Scientist: The target is antibiotic biosynthesis monooxygenase from Mycobacterium: MTVTVTLELRFKPEEVAAGRELMGRTLEVTRAFEGNVRTYTLVDADDEAHWLIYEIWESVEADDAYRAFRAGEGKVTQLPPLLAAPPVKTRYVDSDI

The starting antibody Fv, numbered sequentially along each chain, is: VH: EVQLQQSGPELVQPGASVKISCKTSGYLLFGLIVHWVKQSHGKSLEWIGGIRFFNGGTSYKQSFKDKATLTVDKSSSTAYMELNSLTSEDSAVYYCATKGLAYWGQGTLVTVSA VL: DILLTQSPAILSVSPGERVSFSCRASQSDYNNHHWFQQRINGSPRLLIEYRPHRASGIPSRFSGSGSGTDFTLTINSVESEDIADYYCQQGYGSLRTFGSGTKLEIK

Co-folded model of the target and the binder:
Amino acid sequence: MTVTVTLELRFKPEEVAAGRELMGRTLEVTRAFEGNVRTYTLVDADDEAHWLIYEIWESVEADDAYRAFRAGEGKVTQLPPLLAAPPVKTRYVDSDI
Amino acid sequence: EVQLQQSGPELVQPGASVKISCKTSGYLLFGLIVHWVKQSHGKSLEWIGGIRFFNGGTSYKQSFKDKATLTVDKSSSTAYMELNSLTSEDSAVYYCATKGLAYWGQGTLVTVSA
Amino acid sequence: DILLTQSPAILSVSPGERVSFSCRASQSDYNNHHWFQQRINGSPRLLIEYRPHRASGIPSRFSGSGSGTDFTLTINSVESEDIADYYCQQGYGSLRTFGSGTKLEIK
């Protein structure tokens, strides 16, 4: 079963340009990670520092493997200093409606 | 771009084992799964299993759990499949494939002599 | 167990005709449906990934469609280079399953 994951990011206002460049490289890896069906980068229309990363994964296993990669070898140590708040990750399953 | 180079053809006796290699090259190997697929002459493709490079995690089709063993060597970017206790039913072309089956090796012919 | 049923085993059409390949899955799994082409003596080639998306470099005459458990590959105008076997494939969790294949012949 596919799963959808949202990752809400709030950059420090002065770090938006750096965050944009870092996320470009980071999401290239995400899109290449096997099991990623699609990843969208969404920016709040009223706040350029507020982003939503919208990811579709083919299974819970694929998402779990990706998160394990990012917790270890693939850790993005450059991201936390750019953020005004911790990222918020939420995982969803499809509804029947 | 991902490229897959498989080891050459094997002629083996019944009861023996064979180990096929699949050397991968290219982009971001750690996130990839190497899948193995069997194709007997004139027959359909049959998925055997897959192994994820960064952690060695494996999944197998139930019918292959006692037949195939998948491993990886990250230092050489090479995946392996070992087939044990070979019979004539195991004679086939075996493919490795990766990145959601988008990239395929050239195939390795295994012939189990009678 | 996920089973993929492809029928018919052989399709025979004239150049320029539209052809459709059918695949039925025993269970649905969102967009985890794919189509492959295999020419004689060749490795399989990905055509449609995560239905309905064409893989990189695939001509626009190929399209994938379907919902639920019924899936279709269509070639709008068949060309001689399209002579091949065609397989559907579904993922379910970490498992993968191929259909039995349909051979395309050109009259």
């Amino acid at each position: 079963m596919t799963v959808t994951v949202t990752l809400e990011l709030r950059f420090k206002p002065e770090e938006v340009a750096a965050g944009r460049e870092l996320m470009g490289r980071t999401l290239e890896v995400t899109r290449a990670f096997e099991g990623n069906v699609r990843t969208y980068t969404l920016v709040d229309a009223d706040d350029e520092a507020h982003w939503l990363i919208y990811e579709i994964w083919e299974s819970v296993e694929a998402d779990d493997a990706y998160r394990a990669f990012r917790a270890g070898e693939g850790k993005v140590t450059q991201l936390p200093p750019l953020l005004a708040a911790p990222p918020v990750k939420t995982r969803y399953v499809d509804s029947d409606i | 771009e991902v490229q897959l180079q498989q080891s050459g053809p094997e002629l083996v006796q019944p009861g023996a084992s064979v180990k096929i290699s699949c050397k991968t090259s290219g982009y971001l190997l750690f996130g990839l799964i190497v899948h193995w697929v069997k194709q007997s002459h004139g027959k359909s493709l049959e998925w055997i299993g897959g192994i994820r490079f960064f952690n060695g995690g494996t999944s197998y089709k139930q019918s292959f759990k006692d037949k195939a063993t998948l491993t990886v060597d990250k230092s050489s970017s090479t995946a392996y499949m070992e087939l044990n206790s070979l019979t004539s039913e195991d004679s086939a072309v075996y493919y490795c494939a990766t990145k959601g089956l988008a990239y395929w090796g050239q195939g390795t012919l295994v012939t189990v002599s009678a | 167990d996920i089973l993929l049923t492809q029928s018919p085993a052989i399709l025979s059409v004239s150049p320029g005709e539209r052809v459709s390949f059918s695949c039925r899955a025993s269970q649905s799994d969102y967009n985890n449906h794919h189509w492959f082409q295999q020419r004689i003596n060749g490795s399989p080639r990905l055509l449609i990934e995560y239905r309905p998306h064409r893989a990189s470099g695939i001509p626009s005459r190929f399209s994938g469609s379907g919902s639920g458990t019924d899936f279709t590959l269509t070639i709008n105008s068949v060309e001689s280079e399209d002579i091949a076997d065609y397989y559907c494939q579904q993922g379910y969790g970490s498992l993968r399953t191929f259909g039995s294949g349909t051979k395309l012949e050109i009259k």

All structures and rankings here come from computed predictions of the interface, not from measured affinities.

What does light-chain tyrosine 50 to leucine do?

Colleague: This CDR-L2 tyrosine rests against target Val37 and hydrogen-bonds to Glu58. The substitution ranks worse. With no reliable pose, I can only suspect that leucine poorly replaces the ring.

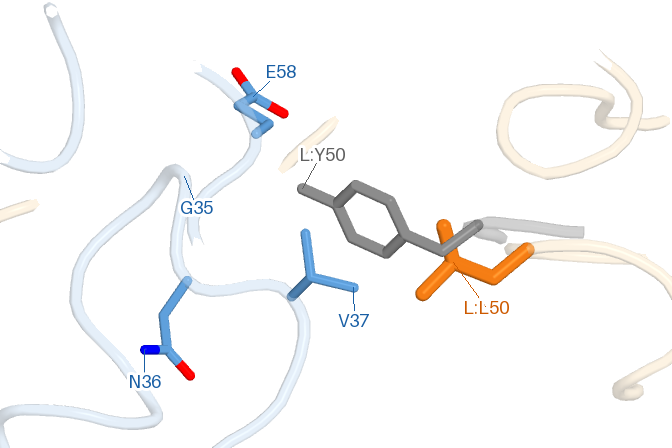
Light-chain tyrosine 50 to leucine near target Val37 and Glu58, with the old side chain gray, the new orange and target residues blue. Throughout, dashed lines are the polar contacts of just the one model drawn; the text counts only contacts that most of the models share.

Scientist: And heavy-chain phenylalanine 54 to glutamine?

Colleague: In CDR-H2, Phe54 lies against target Phe33, Ala65 and Phe69. Glutamine is predicted to weaken binding. Its placement is uncertain, but a polar amide probably suits that greasy patch badly.

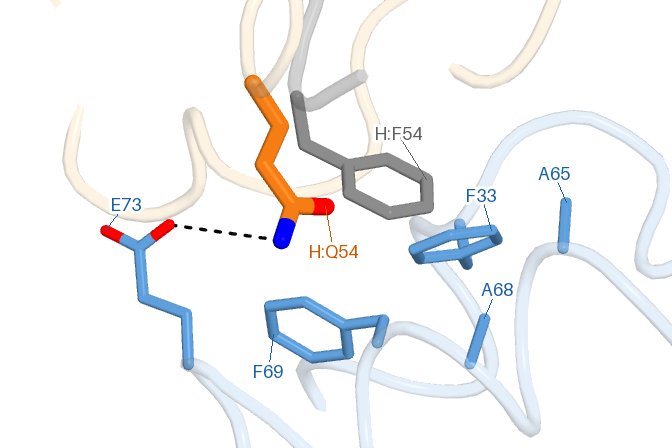
Heavy-chain phenylalanine 54 to glutamine near target Phe33, Ala65 and Phe69.

Scientist: What about heavy-chain leucine 28 to serine with isoleucine 33 to arginine?

Colleague: Both are in CDR-H1: Leu28 touches target Val29, while Ile33 touches Glu34 and hydrogen-bonds to it through the backbone. The ranking hardly moves. Ser28 loses contact, and Arg33 stays against Glu34 without the bond. Light-chain Arg96 gains a salt bridge to that glutamate, perhaps compensating.

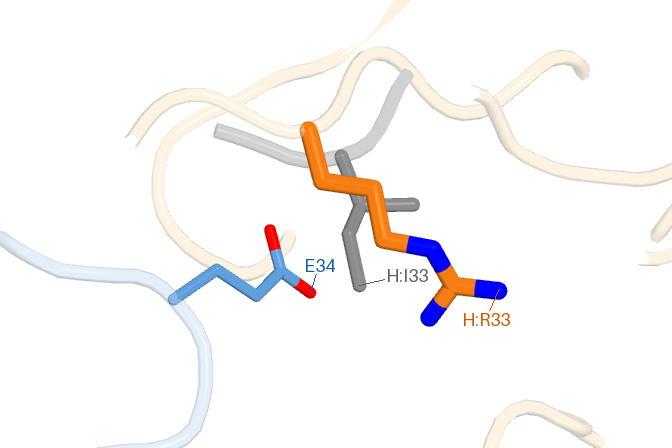
Heavy-chain isoleucine 33 to arginine beside target Glu34.

Scientist: Heavy-chain leucine 28 to tyrosine, together with light-chain tyrosine 30 to arginine?

Colleague: Leu28 meets target Val29, and Tyr30, in CDR-L1, only grazes target Asp94. The pair ranks better and becomes the template. Tyr28 covers target Val29, Ala32 and Phe33, while Arg30 hydrogen-bonds to Thr2 and Thr4 and forms a salt bridge with Asp94. Either broader packing or charge pairing could be responsible.

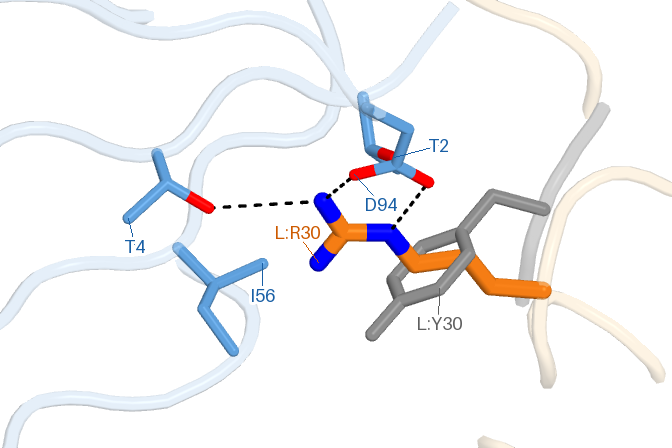
Light-chain tyrosine 30 to arginine near target Thr2, Thr4 and Asp94.

Scientist: How does heavy-chain arginine 52 to tryptophan fare?

Colleague: This CDR-H2 arginine hydrogen-bonds to the backbone of target Glu34, pairs with Glu61 and touches Ala65. Tryptophan ranks far worse. No dependable pose emerges, though losing those polar links is a plausible cause.

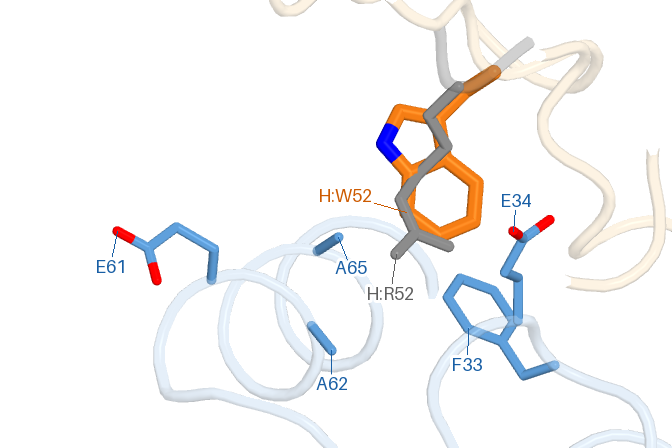
Heavy-chain arginine 52 to tryptophan near target Glu34, Glu61 and Ala65.

Scientist: Suppose we take heavy-chain isoleucine 33 to lysine.

Colleague: Ile33 has its packing and backbone bond with target Glu34. Predicted binding is essentially unchanged. Lysine keeps only the packing and forms no salt bridge, so its charge apparently adds little.

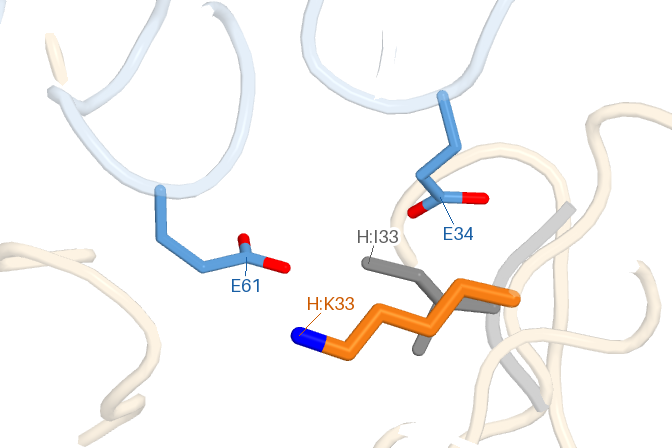
Heavy-chain isoleucine 33 to lysine near target Glu34 and Glu61.

Scientist: Light-chain asparagine 32 to glutamate?

Colleague: Asn32, in CDR-L1, just brushes target Glu58. The variant ranks worse. Glu32 gains a salt bridge to target Arg38, but light-chain Tyr50 loses its bond to Glu58, and some packing shifts. An acid beside Glu58 may cost more than the bridge returns.

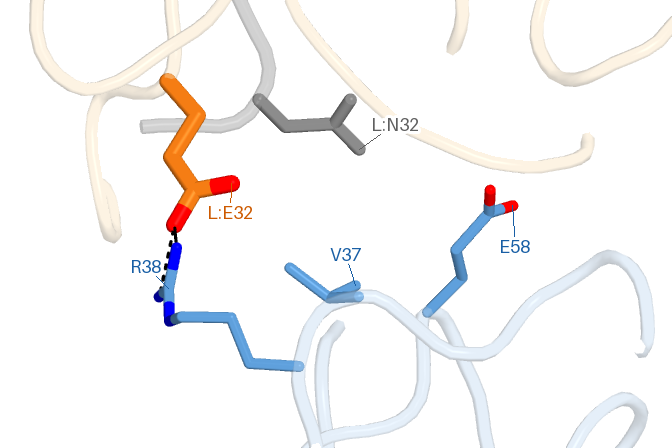
Light-chain asparagine 32 to glutamate near target Arg38 and Glu58.

Scientist: What happens with heavy-chain glycine 31 to histidine plus arginine 52 to methionine?

Colleague: Gly31, in CDR-H1, bonds backbone to backbone with target Glu34, which Arg52 also holds. Together these are predicted to weaken binding greatly. The pose is unresolved. Losing the arginine's polar links may contribute, but I cannot separate the substitutions.

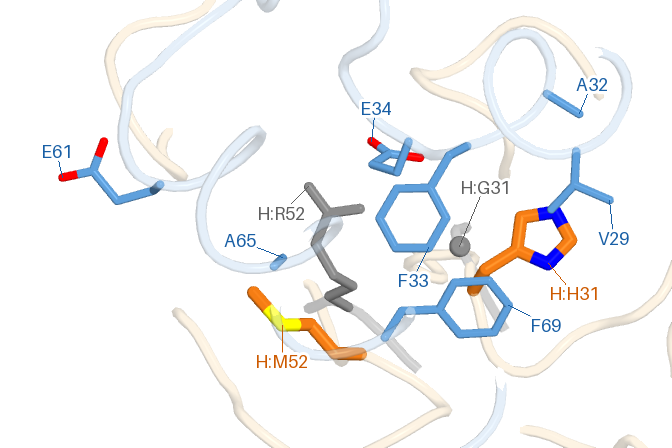
Heavy-chain glycine 31 to histidine and arginine 52 to methionine near target Phe33, Glu34 and Glu61.

Scientist: And heavy-chain tyrosine 28 to histidine?

Colleague: Tyr28 spans target Val29, Ala32 and Phe33. Histidine ranks about level. It makes no lasting contact, suggesting that this packing is dispensable and that light-chain Arg30 may explain more of the earlier gain.

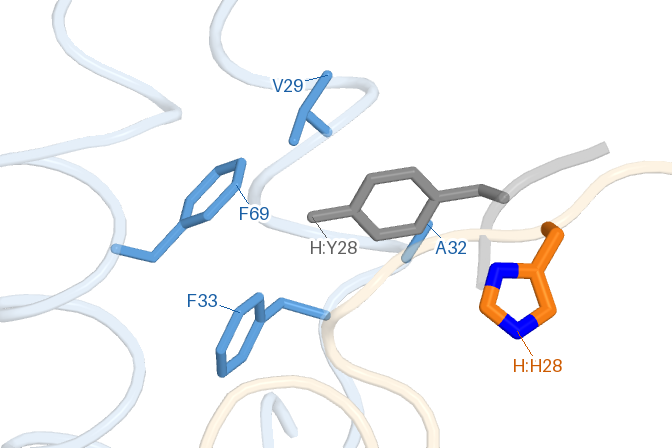
Heavy-chain tyrosine 28 to histidine near target Val29, Ala32 and Phe33.

Scientist: Heavy-chain phenylalanine 54 to tryptophan?

Colleague: In this template, Phe54 sits against target Ala68 and Phe69. The ranking is much worse. There is no trustworthy pose, but given the glutamine result, the site may demand both hydrophobicity and a particular size.

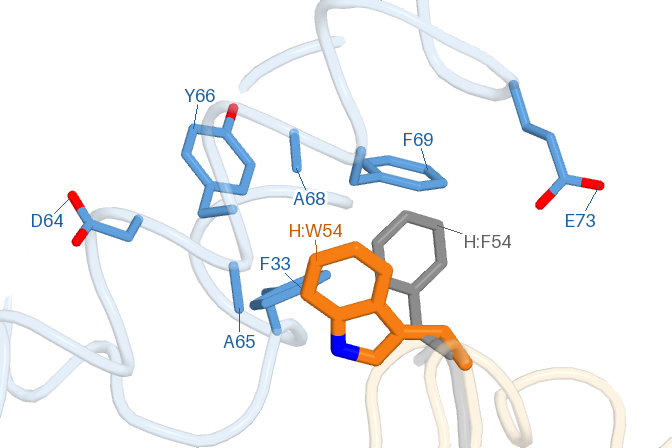
Heavy-chain phenylalanine 54 to tryptophan, overlaid on the earlier design's pose, near target Ala65, Ala68 and Phe69.

Scientist: What does heavy-chain phenylalanine 30 to histidine change?

Colleague: This CDR-H1 ring leans on target Phe69. The round is roughly a tie. Histidine keeps that contact and hydrogen-bonds to target Glu73, possibly trading hydrophobic packing for a polar link of similar worth.

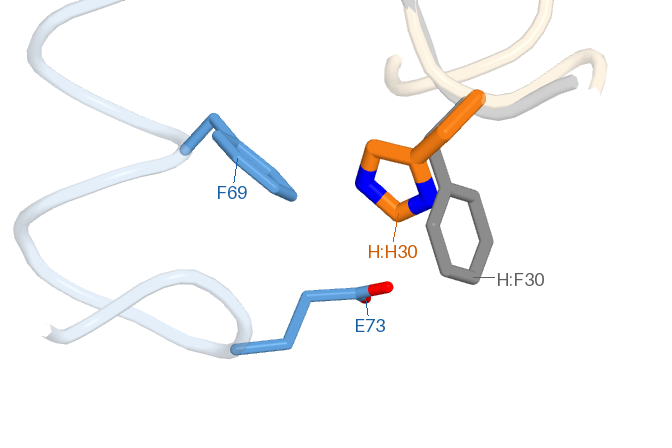
Heavy-chain phenylalanine 30 to histidine near target Phe69 and Glu73.

Scientist: How about heavy-chain glycine 100 to asparagine?

Colleague: From CDR-H3, Gly100 makes a backbone hydrogen bond to target Glu34. Asparagine is predicted to strengthen binding and joins the template. The bond persists while light-chain Tyr50 loses contact with target Glu58, so the contacts don't explain the gain.

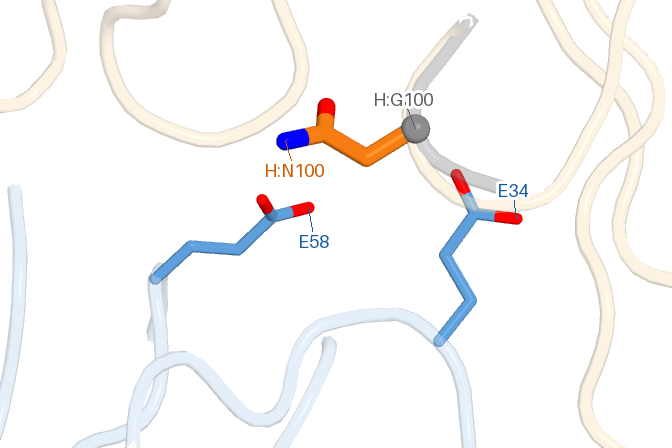
Heavy-chain glycine 100 to asparagine near target Glu34 and Glu58.

Scientist: On this template, what does heavy-chain arginine 52 to tryptophan do?

Colleague: Here Arg52 touches target Phe33 and Ala65 and bonds to the Glu34 backbone. Tryptophan ranks worse. It lies against those same residues but lacks the hydrogen bond, which packing apparently cannot replace.

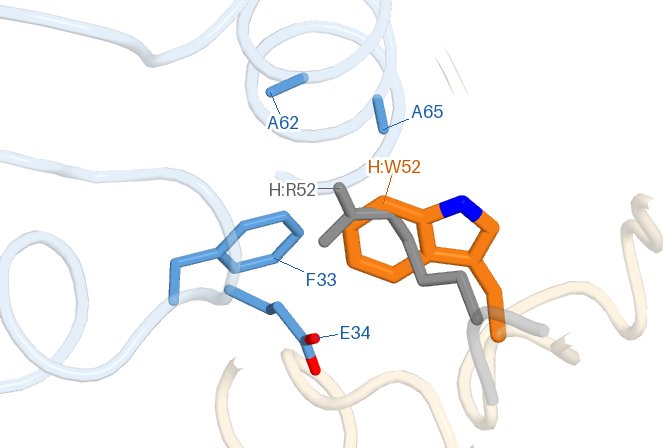
Heavy-chain arginine 52 to tryptophan near target Phe33, Glu34 and Ala65.

Scientist: Heavy-chain tyrosine 28 to serine with light-chain aspartate 29 to valine?

Colleague: Tyr28 now touches target Val29 and Phe69. Asp29, in CDR-L1, meets target Met1 and hydrogen-bonds to Thr2. The combination is predicted to weaken binding. Neither replacement holds a contact, and light-chain Arg30 loses its bond to target Thr4. Since position 28 tolerates histidine, I suspect the aspartate matters more, though nothing isolates it.

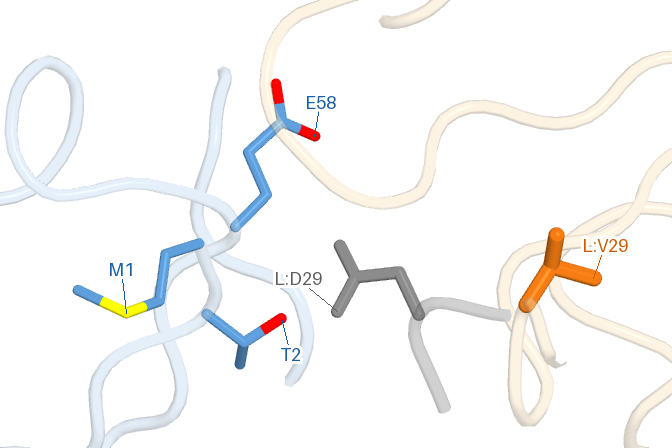
Light-chain aspartate 29 to valine near target Met1 and Thr2.

Scientist: And heavy-chain leucine 32 to arginine alongside asparagine 55 to aspartate?

Colleague: Leu32, in CDR-H1, skims target Ala32 and Glu34, and Asn55, in CDR-H2, skims Ala65. This pair ranks far worse, with no settled pose. Such faint contacts don't explain it; either new charge might disturb its loop.

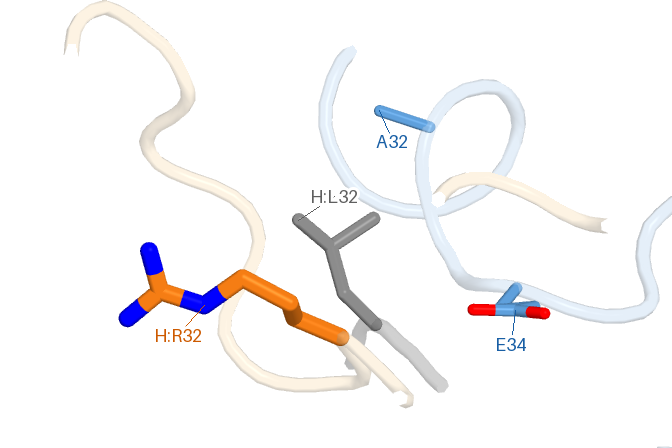
Heavy-chain leucine 32 to arginine near target Ala32 and Glu34.

Scientist: What about light-chain tyrosine 50 to phenylalanine?

Colleague: In this template, Tyr50 contacts only target Val37. The ranking stays about the same. Phenylalanine touches Val37 and Glu58, and considering the leucine result, the ring seems more important than the hydroxyl.

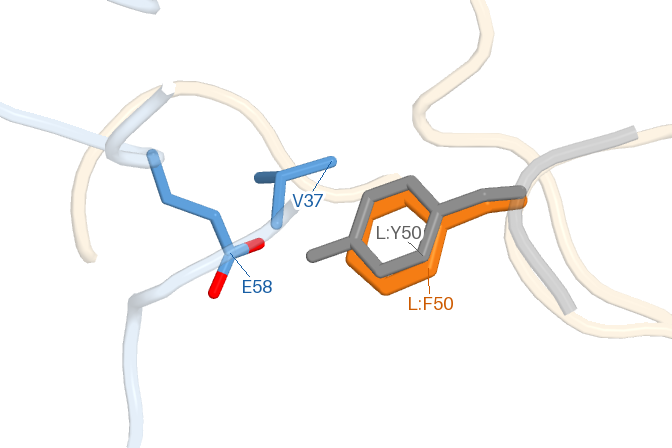
Light-chain tyrosine 50 to phenylalanine near target Val37 and Glu58.

Scientist: Light-chain glycine 91 to threonine?

Colleague: Gly91, in CDR-L3, has no stable contact with the target. Threonine ranks better and is carried forward. It rests against target Glu58, while light-chain Tyr50 regains its bond there and light-chain Asn32 bonds to target Thr2. A small side chain may fill space and steady its neighbours.

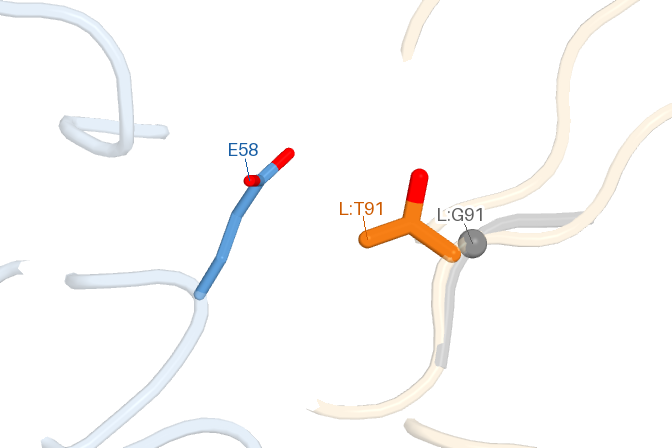
Light-chain glycine 91 to threonine beside target Glu58.

Scientist: And heavy-chain glycine 31 to leucine?

Colleague: Gly31 offers just its backbone bond to target Glu34. Leucine is predicted to strengthen binding and enters the template. It keeps that bond and nestles against target Val29, Ala32, Phe33 and Phe69, probably covering a hydrophobic patch that glycine cannot reach. Heavy-chain Tyr28 also gains a bond to target Glu28, although light-chain Thr91 loses its contact.

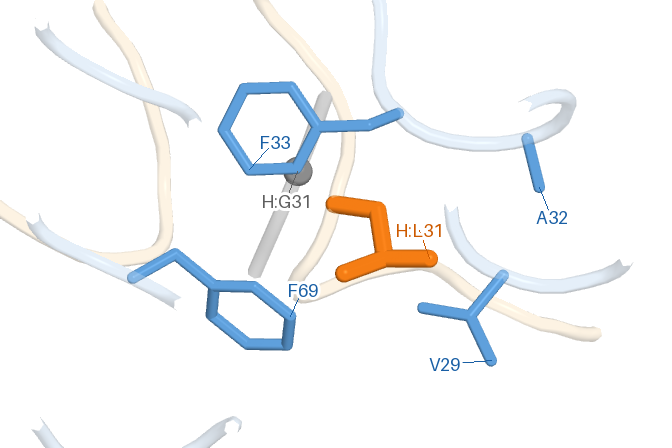
Heavy-chain glycine 31 to leucine near target Val29, Ala32, Phe33 and Phe69.

Scientist: Which design comes out best?

Colleague: This one, with heavy-chain Tyr28, Leu31 and Asn100 and light-chain Arg30 and Thr91. It ranks far better than the start, with a confidently predicted interface: VH: EVQLQQSGPELVQPGASVKISCKTSGYYLFLLIVHWVKQSHGKSLEWIGGIRFFNGGTSYKQSFKDKATLTVDKSSSTAYMELNSLTSEDSAVYYCATKNLAYWGQGTLVTVSA VL: DILLTQSPAILSVSPGERVSFSCRASQSDRNNHHWFQQRINGSPRLLIEYRPHRASGIPSRFSGSGSGTDFTLTINSVESEDIADYYCQQTYGSLRTFGSGTKLEIK

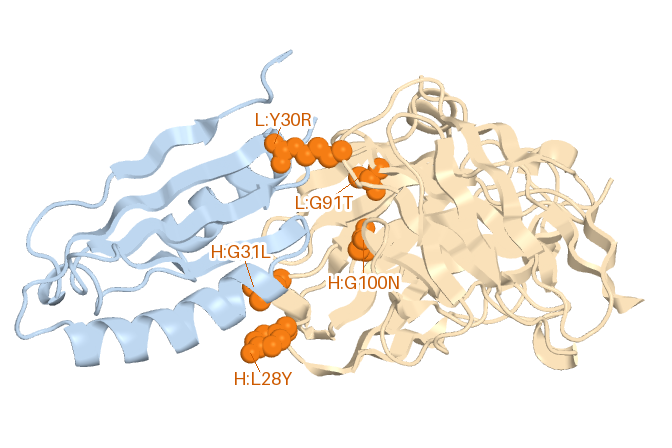
The final complex, with the target pale blue, the binder pale orange and side chains differing from the start as orange spheres.

Scientist: So what does this target want from a binder?

Colleague: The predictions favor surrounding target Glu34 with hydrogen bonds, from the heavy-chain backbone at 31, 33, 99 and 100 and from heavy-chain His35 and Arg52. Asparagine is preferred to glycine at 100, for unclear reasons. The target's hydrophobic patch around Phe33 and Phe69 suits heavy-chain leucine at 31 and phenylalanine at 54, while heavy-chain positions 28, 30 and 33 are more forgiving.

On the light chain, they favor Asp29 and Arg30 facing target Thr2, Thr4 and Asp94. Near target Val37 and Glu58, they favor an aromatic ring at 50 and threonine at 91, with light-chain Arg96 pairing with Glu58.

They disfavor replacing heavy-chain Arg52, glutamine or tryptophan at heavy-chain 54, leucine at light-chain 50, glutamate at light-chain 32, and heavy-chain Arg32 combined with Asp55.